Minibinder mutations against a Gemmatimonas lipocalin-like protein

The site on this target posed a problem of mixed chemistry. Aliphatic and aromatic side chains lay on the same β-strands as positively charged arginines, with loops at the edge, so a binder had to deal with oily surface, charge and exposed backbone within a small area. The target was a lipocalin-like domain-containing protein from Gemmatimonas sp., and the sequence used may be a single domain of it. All structures and binding effects described here came from calculation, not from experiment.

Target sequence: MRCTSILWTIATVVGTAIPAAAQAPVGTWTLVSRTDSSARGVEPADGPLGADPIAWISYDTRGHVQAQLMARDRARAAASAPSMVSDPNNSAASGGYDAYFGTYQVDAVAGTVTHRLIGALSAGDVGRTLTRHFVVAGDSLLIWFEARRTDGSPVIRRLRWRRADDASSRLP

Starting binder, 68 residues: NKEEIRKELAEEIRKFAAKFDTDENPEEFLKKLKELLKKMKDSGINDALVEMLQFLIEVQEEKVKKES

A model of the two together, with the target as the first chain:
Amino acid sequence: MRCTSILWTIATVVGTAIPAAAQAPVGTWTLVSRTDSSARGVEPADGPLGADPIAWISYDTRGHVQAQLMARDRARAAASAPSMVSDPNNSAASGGYDAYFGTYQVDAVAGTVTHRLIGALSAGDVGRTLTRHFVVAGDSLLIWFEARRTDGSPVIRRLRWRRADDASSRLP
Amino acid sequence: NKEEIRKELAEEIRKFAAKFDTDENPEEFLKKLKELLKKMKDSGINDALVEMLQFLIEVQEEKVKKES
């Protein structure tokens, strides 16, 4: 009993001792690019957000995530895209906009972040759980996941982010 | 033993990611990342780790370019 308790404690500590590589994506990030890769090569992601959306995503220290994404020419996107595109690994856009908030958890071993959507612009996304691969490298963040283009073909969708500038320092 | 090699490479990649904002020589760091990519390709690994490593190389190339 005494040895067994000590061994379990030691094994638990050793078994959870993960190298410092899996850094949580805490902070606010602005989108640099949203691209799709496949056997055909690399190209901008398609769909109602267009080729070069404006976006930011925030992860706080208490497990909350917020994301907002907008087509760069929202007026044109809203006029030309009457239906939302649904994808099991991607949230849906409406009128050239997508937004959600909820909670997140990091799996440091798998290198994934899981979003649980409490609220979303699209009603069909409320309550969804979306899991992404991610890596933080200084002021750069990559998020990627399996997705589909509007023609249904499978791709790896990559969102490259940069840490947002500090806006709070403008005023004393 | 491919899975064991994959686990070792994943850990090395995450260690490099954790060091990204240190004062390490940027050109030497980039060289190490490219050597790791070669090792991964030589081992036949082509999955999510490739995306991670290619991203780190892209970010580091931008740093080296700015500092030259």

The starting binder met the target mainly through helix 3. Its A48, M52, F55 and V59 lay against the strands around target V135, S140, L142 and W144, while its E51, E58 and E62 formed salt bridges with target R158 and R160. Binder F20 and D21, in a loop, sat by target A137 and G138. Each mutant was made from, and compared with, the best design so far, called the incumbent.

1. V59Y was predicted to bind worse than the starting design. In helix 3, V59 had rested against target S140, and the mutant could not be placed reliably on the target. A tyrosine ring may have been too bulky for a spot where the helix ran close to the strand.

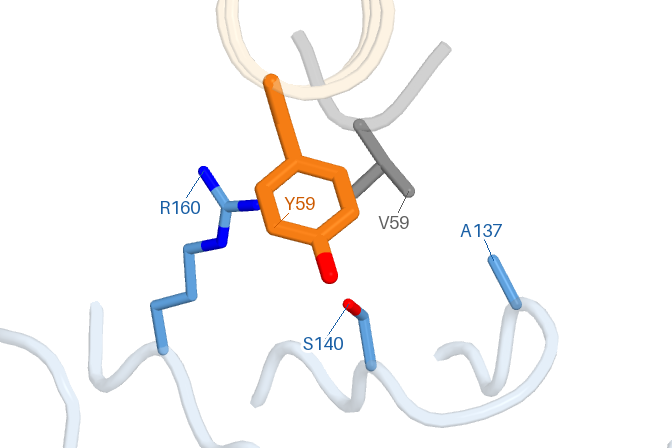
V59Y laid onto the earlier design's pose near target A137, S140 and R160, with the old side chain gray, the new one orange and target residues blue. Each close-up shows one of several predicted models, with close polar atoms joined by dashes; the text goes by what most predictions agree on, which may be fewer bonds.

2. E51D made no real difference to predicted binding, and the starting design stayed. E51, in helix 3, had formed a salt bridge with target R158. Aspartate kept the negative charge on a shorter side chain, but the mutant's pose was too uncertain to show whether the bridge survived.

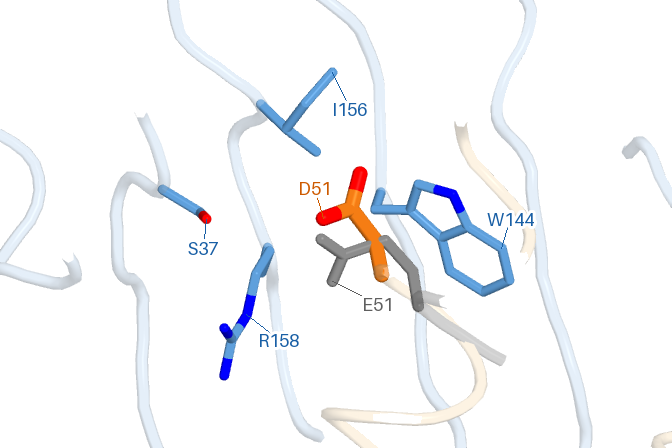
E51D with target S37, W144, I156 and R158.

3. K15I left the prediction about level and was not kept. K15, in helix 1, had no consistent contact with the target, so there was probably little to lose by removing its charge. The isoleucine mutant gave no trustworthy pose in which to look for a gain.

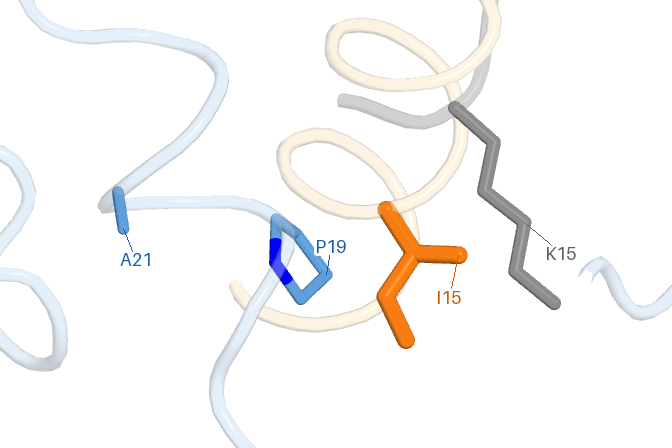
K15I with target P19 and A21.

4. F55R was disfavored by the calculation. F55 had been the center of the helix 3 contact, lying across target V135, S140, L141, L142 and R160, and the mutant had no well-defined binding position. Arginine likely failed to replace the ring's nonpolar surface, and it would also have brought positive charge close to target R160.

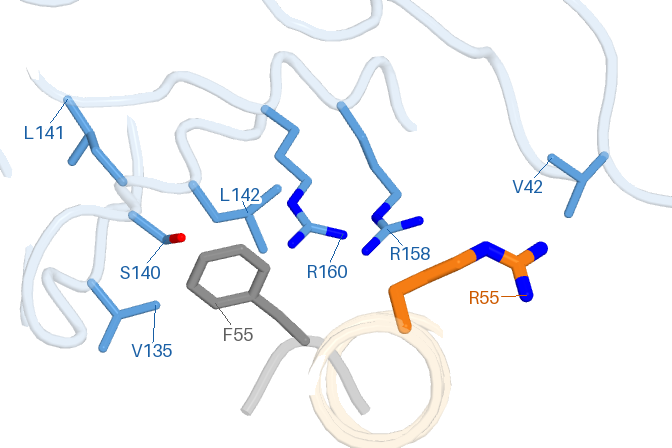
F55R laid onto the earlier design's pose, with target V135, S140, L141, L142, R158 and R160.

5. E51S was a poorer predicted binder. Serine could not make the glutamate's salt bridge with target R158, and no dependable pose emerged. The small polar side chain presumably gave up an interaction without supplying another.

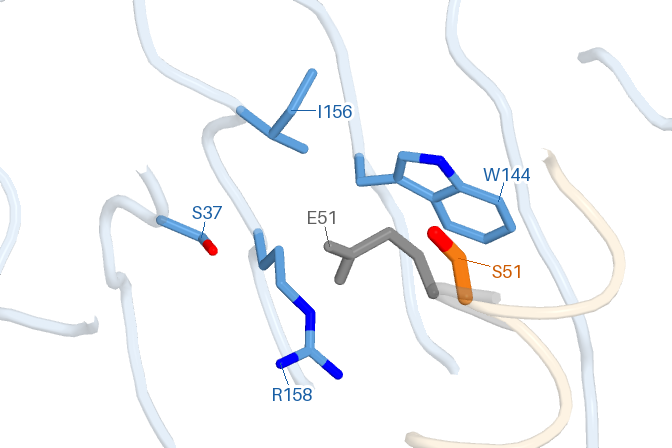
E51S with target S37, W144, I156 and R158.

6. E51R was also predicted to bind worse. It reversed the charge that had paired with target R158, so repulsion between arginines was a plausible cause, although the complex was modelled too uncertainly to confirm it.

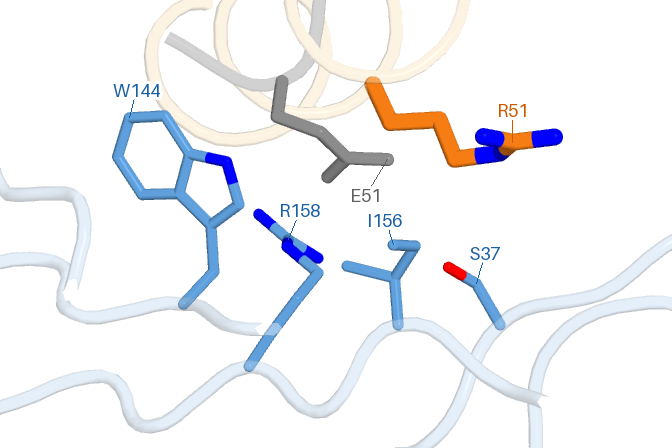
E51R laid onto the earlier design's pose, with target S37, W144, I156 and R158.

7. E58H was disfavored, leaving the starting design as the incumbent. E58, further along helix 3, had also paired with target R158. Histidine is mostly uncharged at neutral pH and has a stiff ring, but with no credible pose for the mutant, the effects of charge and shape could not be separated.

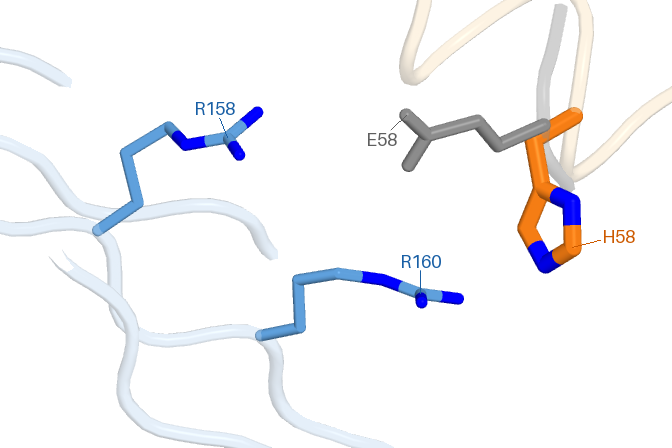
E58H with target R158 and R160.

8. E51I was predicted to bind better and became the incumbent. The salt bridge with target R158 was gone, the isoleucine nestled against target W144 and I156, and the binder shifted on the target. Nonpolar contact with these side chains appeared to be worth more than the ion pair. That reading fitted the whole series at position 51: aspartate kept the charge and held level, whereas serine and arginine offered neither the negative charge nor a compact hydrophobic surface and fell behind.

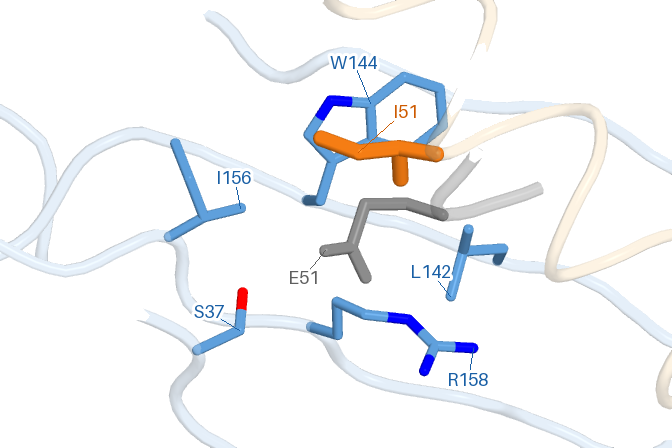
E51I with target S37, L142, W144, I156 and R158.

9. A18G was about as good a predicted binder as the incumbent and was set aside. Binder A18, in helix 1, had only grazed target A20, and glycine did the same. The lost methyl group seemed to contribute little.

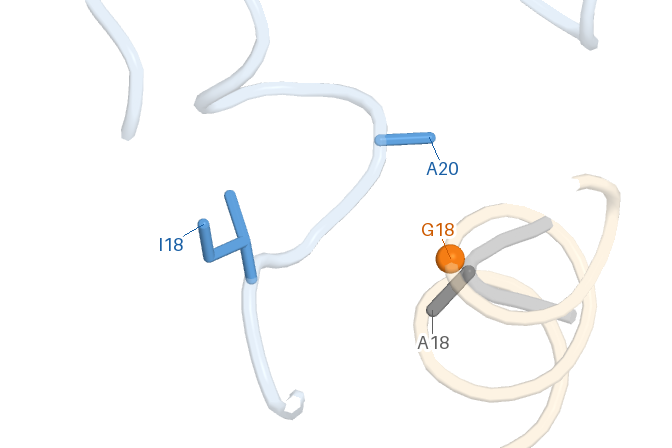
A18G with target I18 and A20.

10. E58P was predicted to bind far worse. In the incumbent's shifted pose, E58 formed salt bridges with both target R158 and R160, while the mutant had no reliable pose. Beyond removing the charge, proline lacks the backbone NH needed for helical hydrogen bonding, and it probably distorted the helix that carried most of the interface.

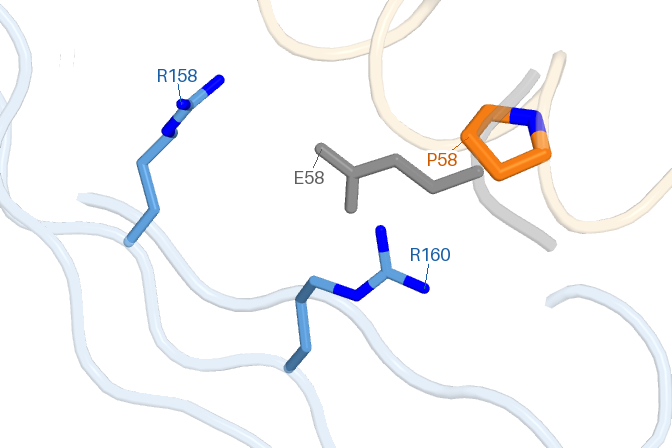
E58P with target R158 and R160.

11. E58K was favored by the calculation and took over as the incumbent, which now carried E51I+E58K. The local contacts did not explain this, since the salt bridges were lost and the lysine sat near the like charge of target R160. Elsewhere, binder A48 gained contact with target H133 and binder V59 with target A137, so the helix may have seated better overall. Lysine is flexible and suits a helix better than histidine or proline, which might account for their different results, although histidine was tried before E51I was in place.

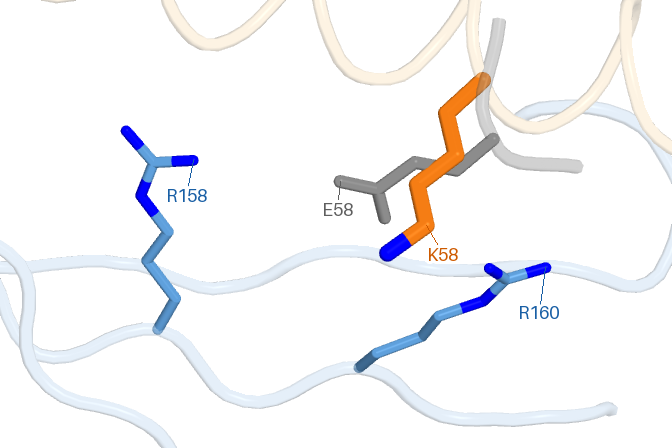
E58K with target R158 and R160.

12. R14K was a much poorer predicted binder, despite keeping the charge. In the incumbent, R14 reached from helix 1 to lie against target W8 and V109 and to hydrogen bond with the backbone of target A108 and V109. Lysine merely brushed target A20. The pose moved, and although F55 picked up target A137, the new contacts of A48 with H133 and V59 with A137 disappeared. Arginine's longer reach and flat guanidinium group, which can donate several hydrogen bonds at once, seemed to matter more than charge alone.

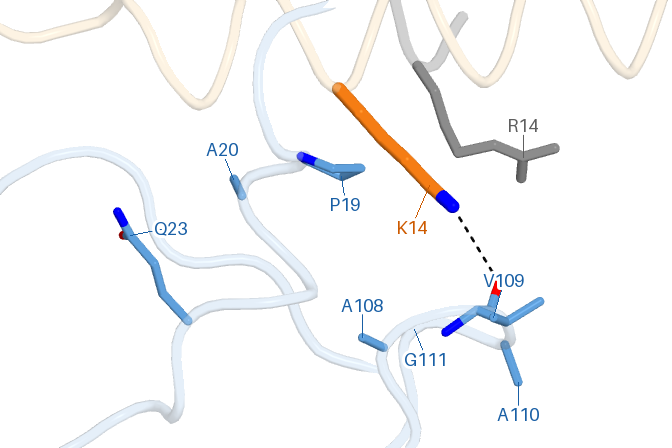
R14K with target P19, A20, Q23, A108, V109, A110 and G111.

13. A48L was predicted to bind worse. Leucine touched the same target residues as the helix 3 alanine, H133 and W144, so the contacts gave no clear reason. Possibly the larger side chain crowded a place where alanine let the helix approach the rings closely.

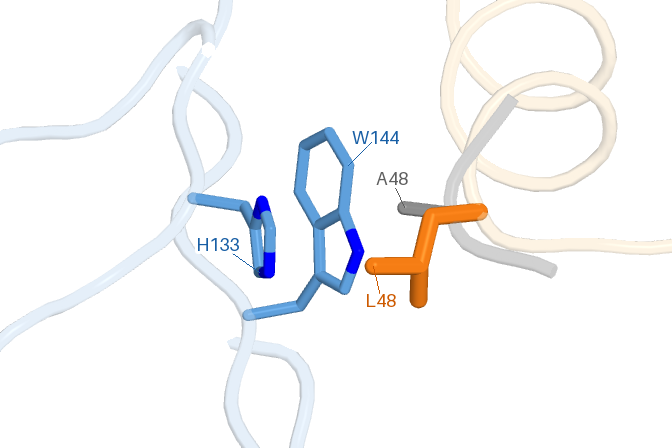
A48L with target H133 and W144.

14. R14I was strongly disfavored, and the calculation could not settle on a pose for it. An isoleucine side chain cannot make the hydrogen bonds that R14 had made to the backbone of target A108 and V109. Together with the lysine mutant, this suggested that neither nonpolar bulk nor positive charge could stand in for arginine here.

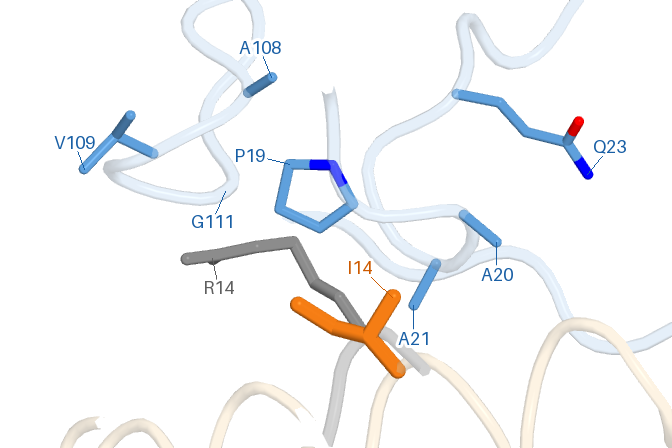
R14I with target P19, A20, A21, Q23, A108, V109 and G111.

15. E62R was predicted to bind much worse. E62, late in helix 3, had held a salt bridge with target R160, and the mutant's placement was uncertain. The mutation likely turned attraction into repulsion, in a region where binder K58 already added positive charge. Charge reversal had helped one helical turn earlier, but that result did not transfer.

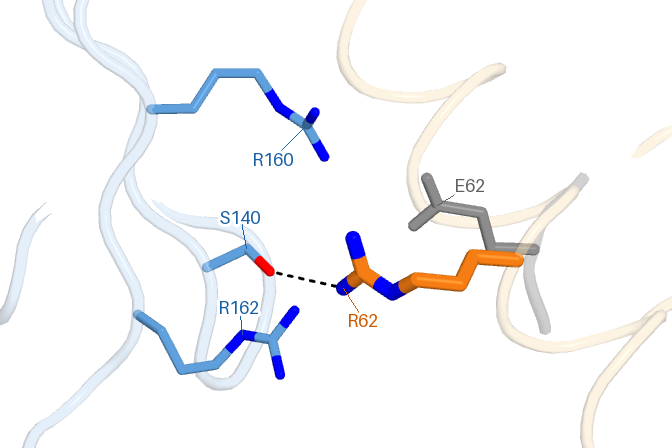
E62R with target S140, R160 and R162.

16. M52R was a far better predicted binder and became the incumbent, joining E51I+E58K. Methionine at this helix 3 position had lain against target V135 and W144. Arginine kept those contacts and added a hydrogen bond to the backbone of target G111, while binder F55 gained contact with target A137. The arginine's hydrocarbon stem apparently did the methionine's job while its polar tip reached a partner that methionine could not use.

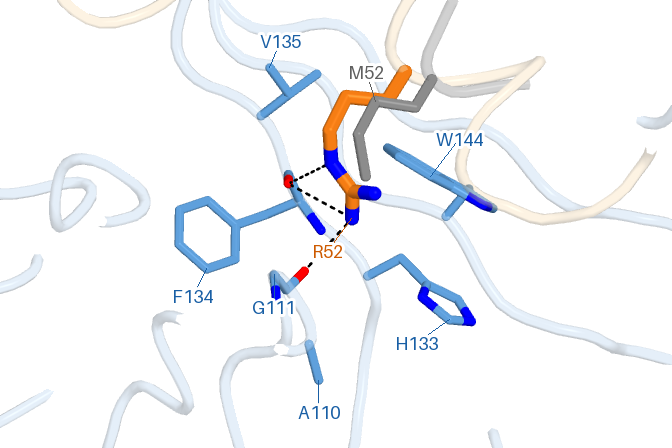
M52R with target A110, G111, H133, F134, V135 and W144.

17. S43V had little effect on predicted binding and was not carried forward. Neither serine nor valine at this helix 2 position made lasting contact with the target, which was consistent with the lack of change.

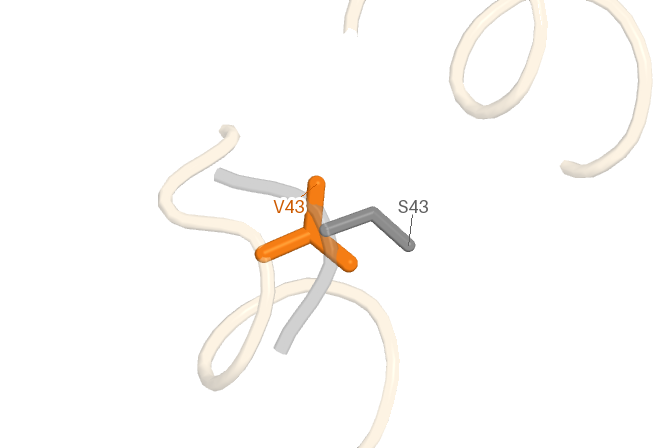
S43V, with no target residue close enough to be drawn.

18. F20I was disfavored by the calculation. Isoleucine in this binder loop still touched target A137, as phenylalanine had, but binder V59 lost its contact with target S140. The larger, flat ring may have helped to hold the neighboring part of helix 3 in position.

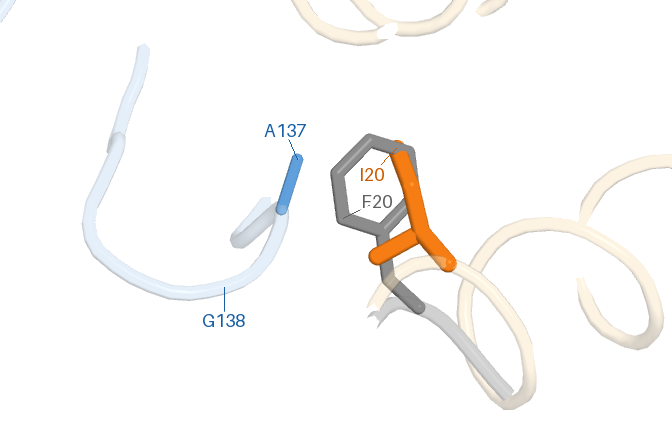
F20I with target A137 and G138.

19. K7A was predicted to bind about as well as the incumbent, which remained unchanged. This helix 1 position did not engage the target consistently as either lysine or alanine, so its charge appeared to matter little.

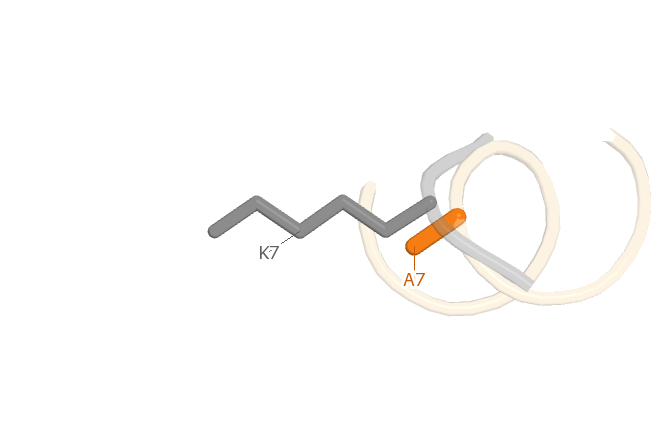
K7A, with no target residue close enough to be drawn.

The best design overall was mutant 16, carrying E51I+M52R+E58K. It was a far better predicted binder than the starting design, and its interface was modelled with confidence.

Final binder: NKEEIRKELAEEIRKFAAKFDTDENPEEFLKKLKELLKKMKDSGINDALVIRLQFLIKVQEEKVKKES

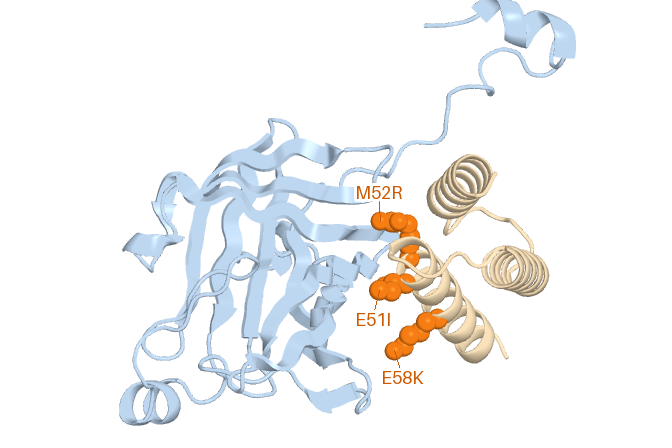
The whole final complex, with the target pale blue, the binder pale orange and the side chains that differ from the start as orange spheres.

Taken together, the predictions favored a helix laid across the target's strands with a largely nonpolar face. Binder F55 formed its center, over target V135, A137, L142 and their neighbors, with the unmutated L56 beside it. Isoleucine was preferred at binder position 51, where it finally lay against target W144 and R158. Small side chains fared better than the larger ones tried at binder 48, facing H133 and W144, and at 59, facing A137 and S140. At loop position 20, phenylalanine was favored over isoleucine.

Around that core, the calculation favored arginines that reached target backbone, with binder R52 bonding to G111 and binder R14 to V109. It also favored keeping the acidic E62 opposite target R160. Lysine was preferred at binder 58, though its own contacts did not show why, so an acid was not needed beside every target arginine. The changes to avoid, on these predictions, were replacing R14, placing arginine at 51, 55 or 62, serine at 51 or histidine at 58, adding bulk at 48 or 59, and putting proline into the binding helix.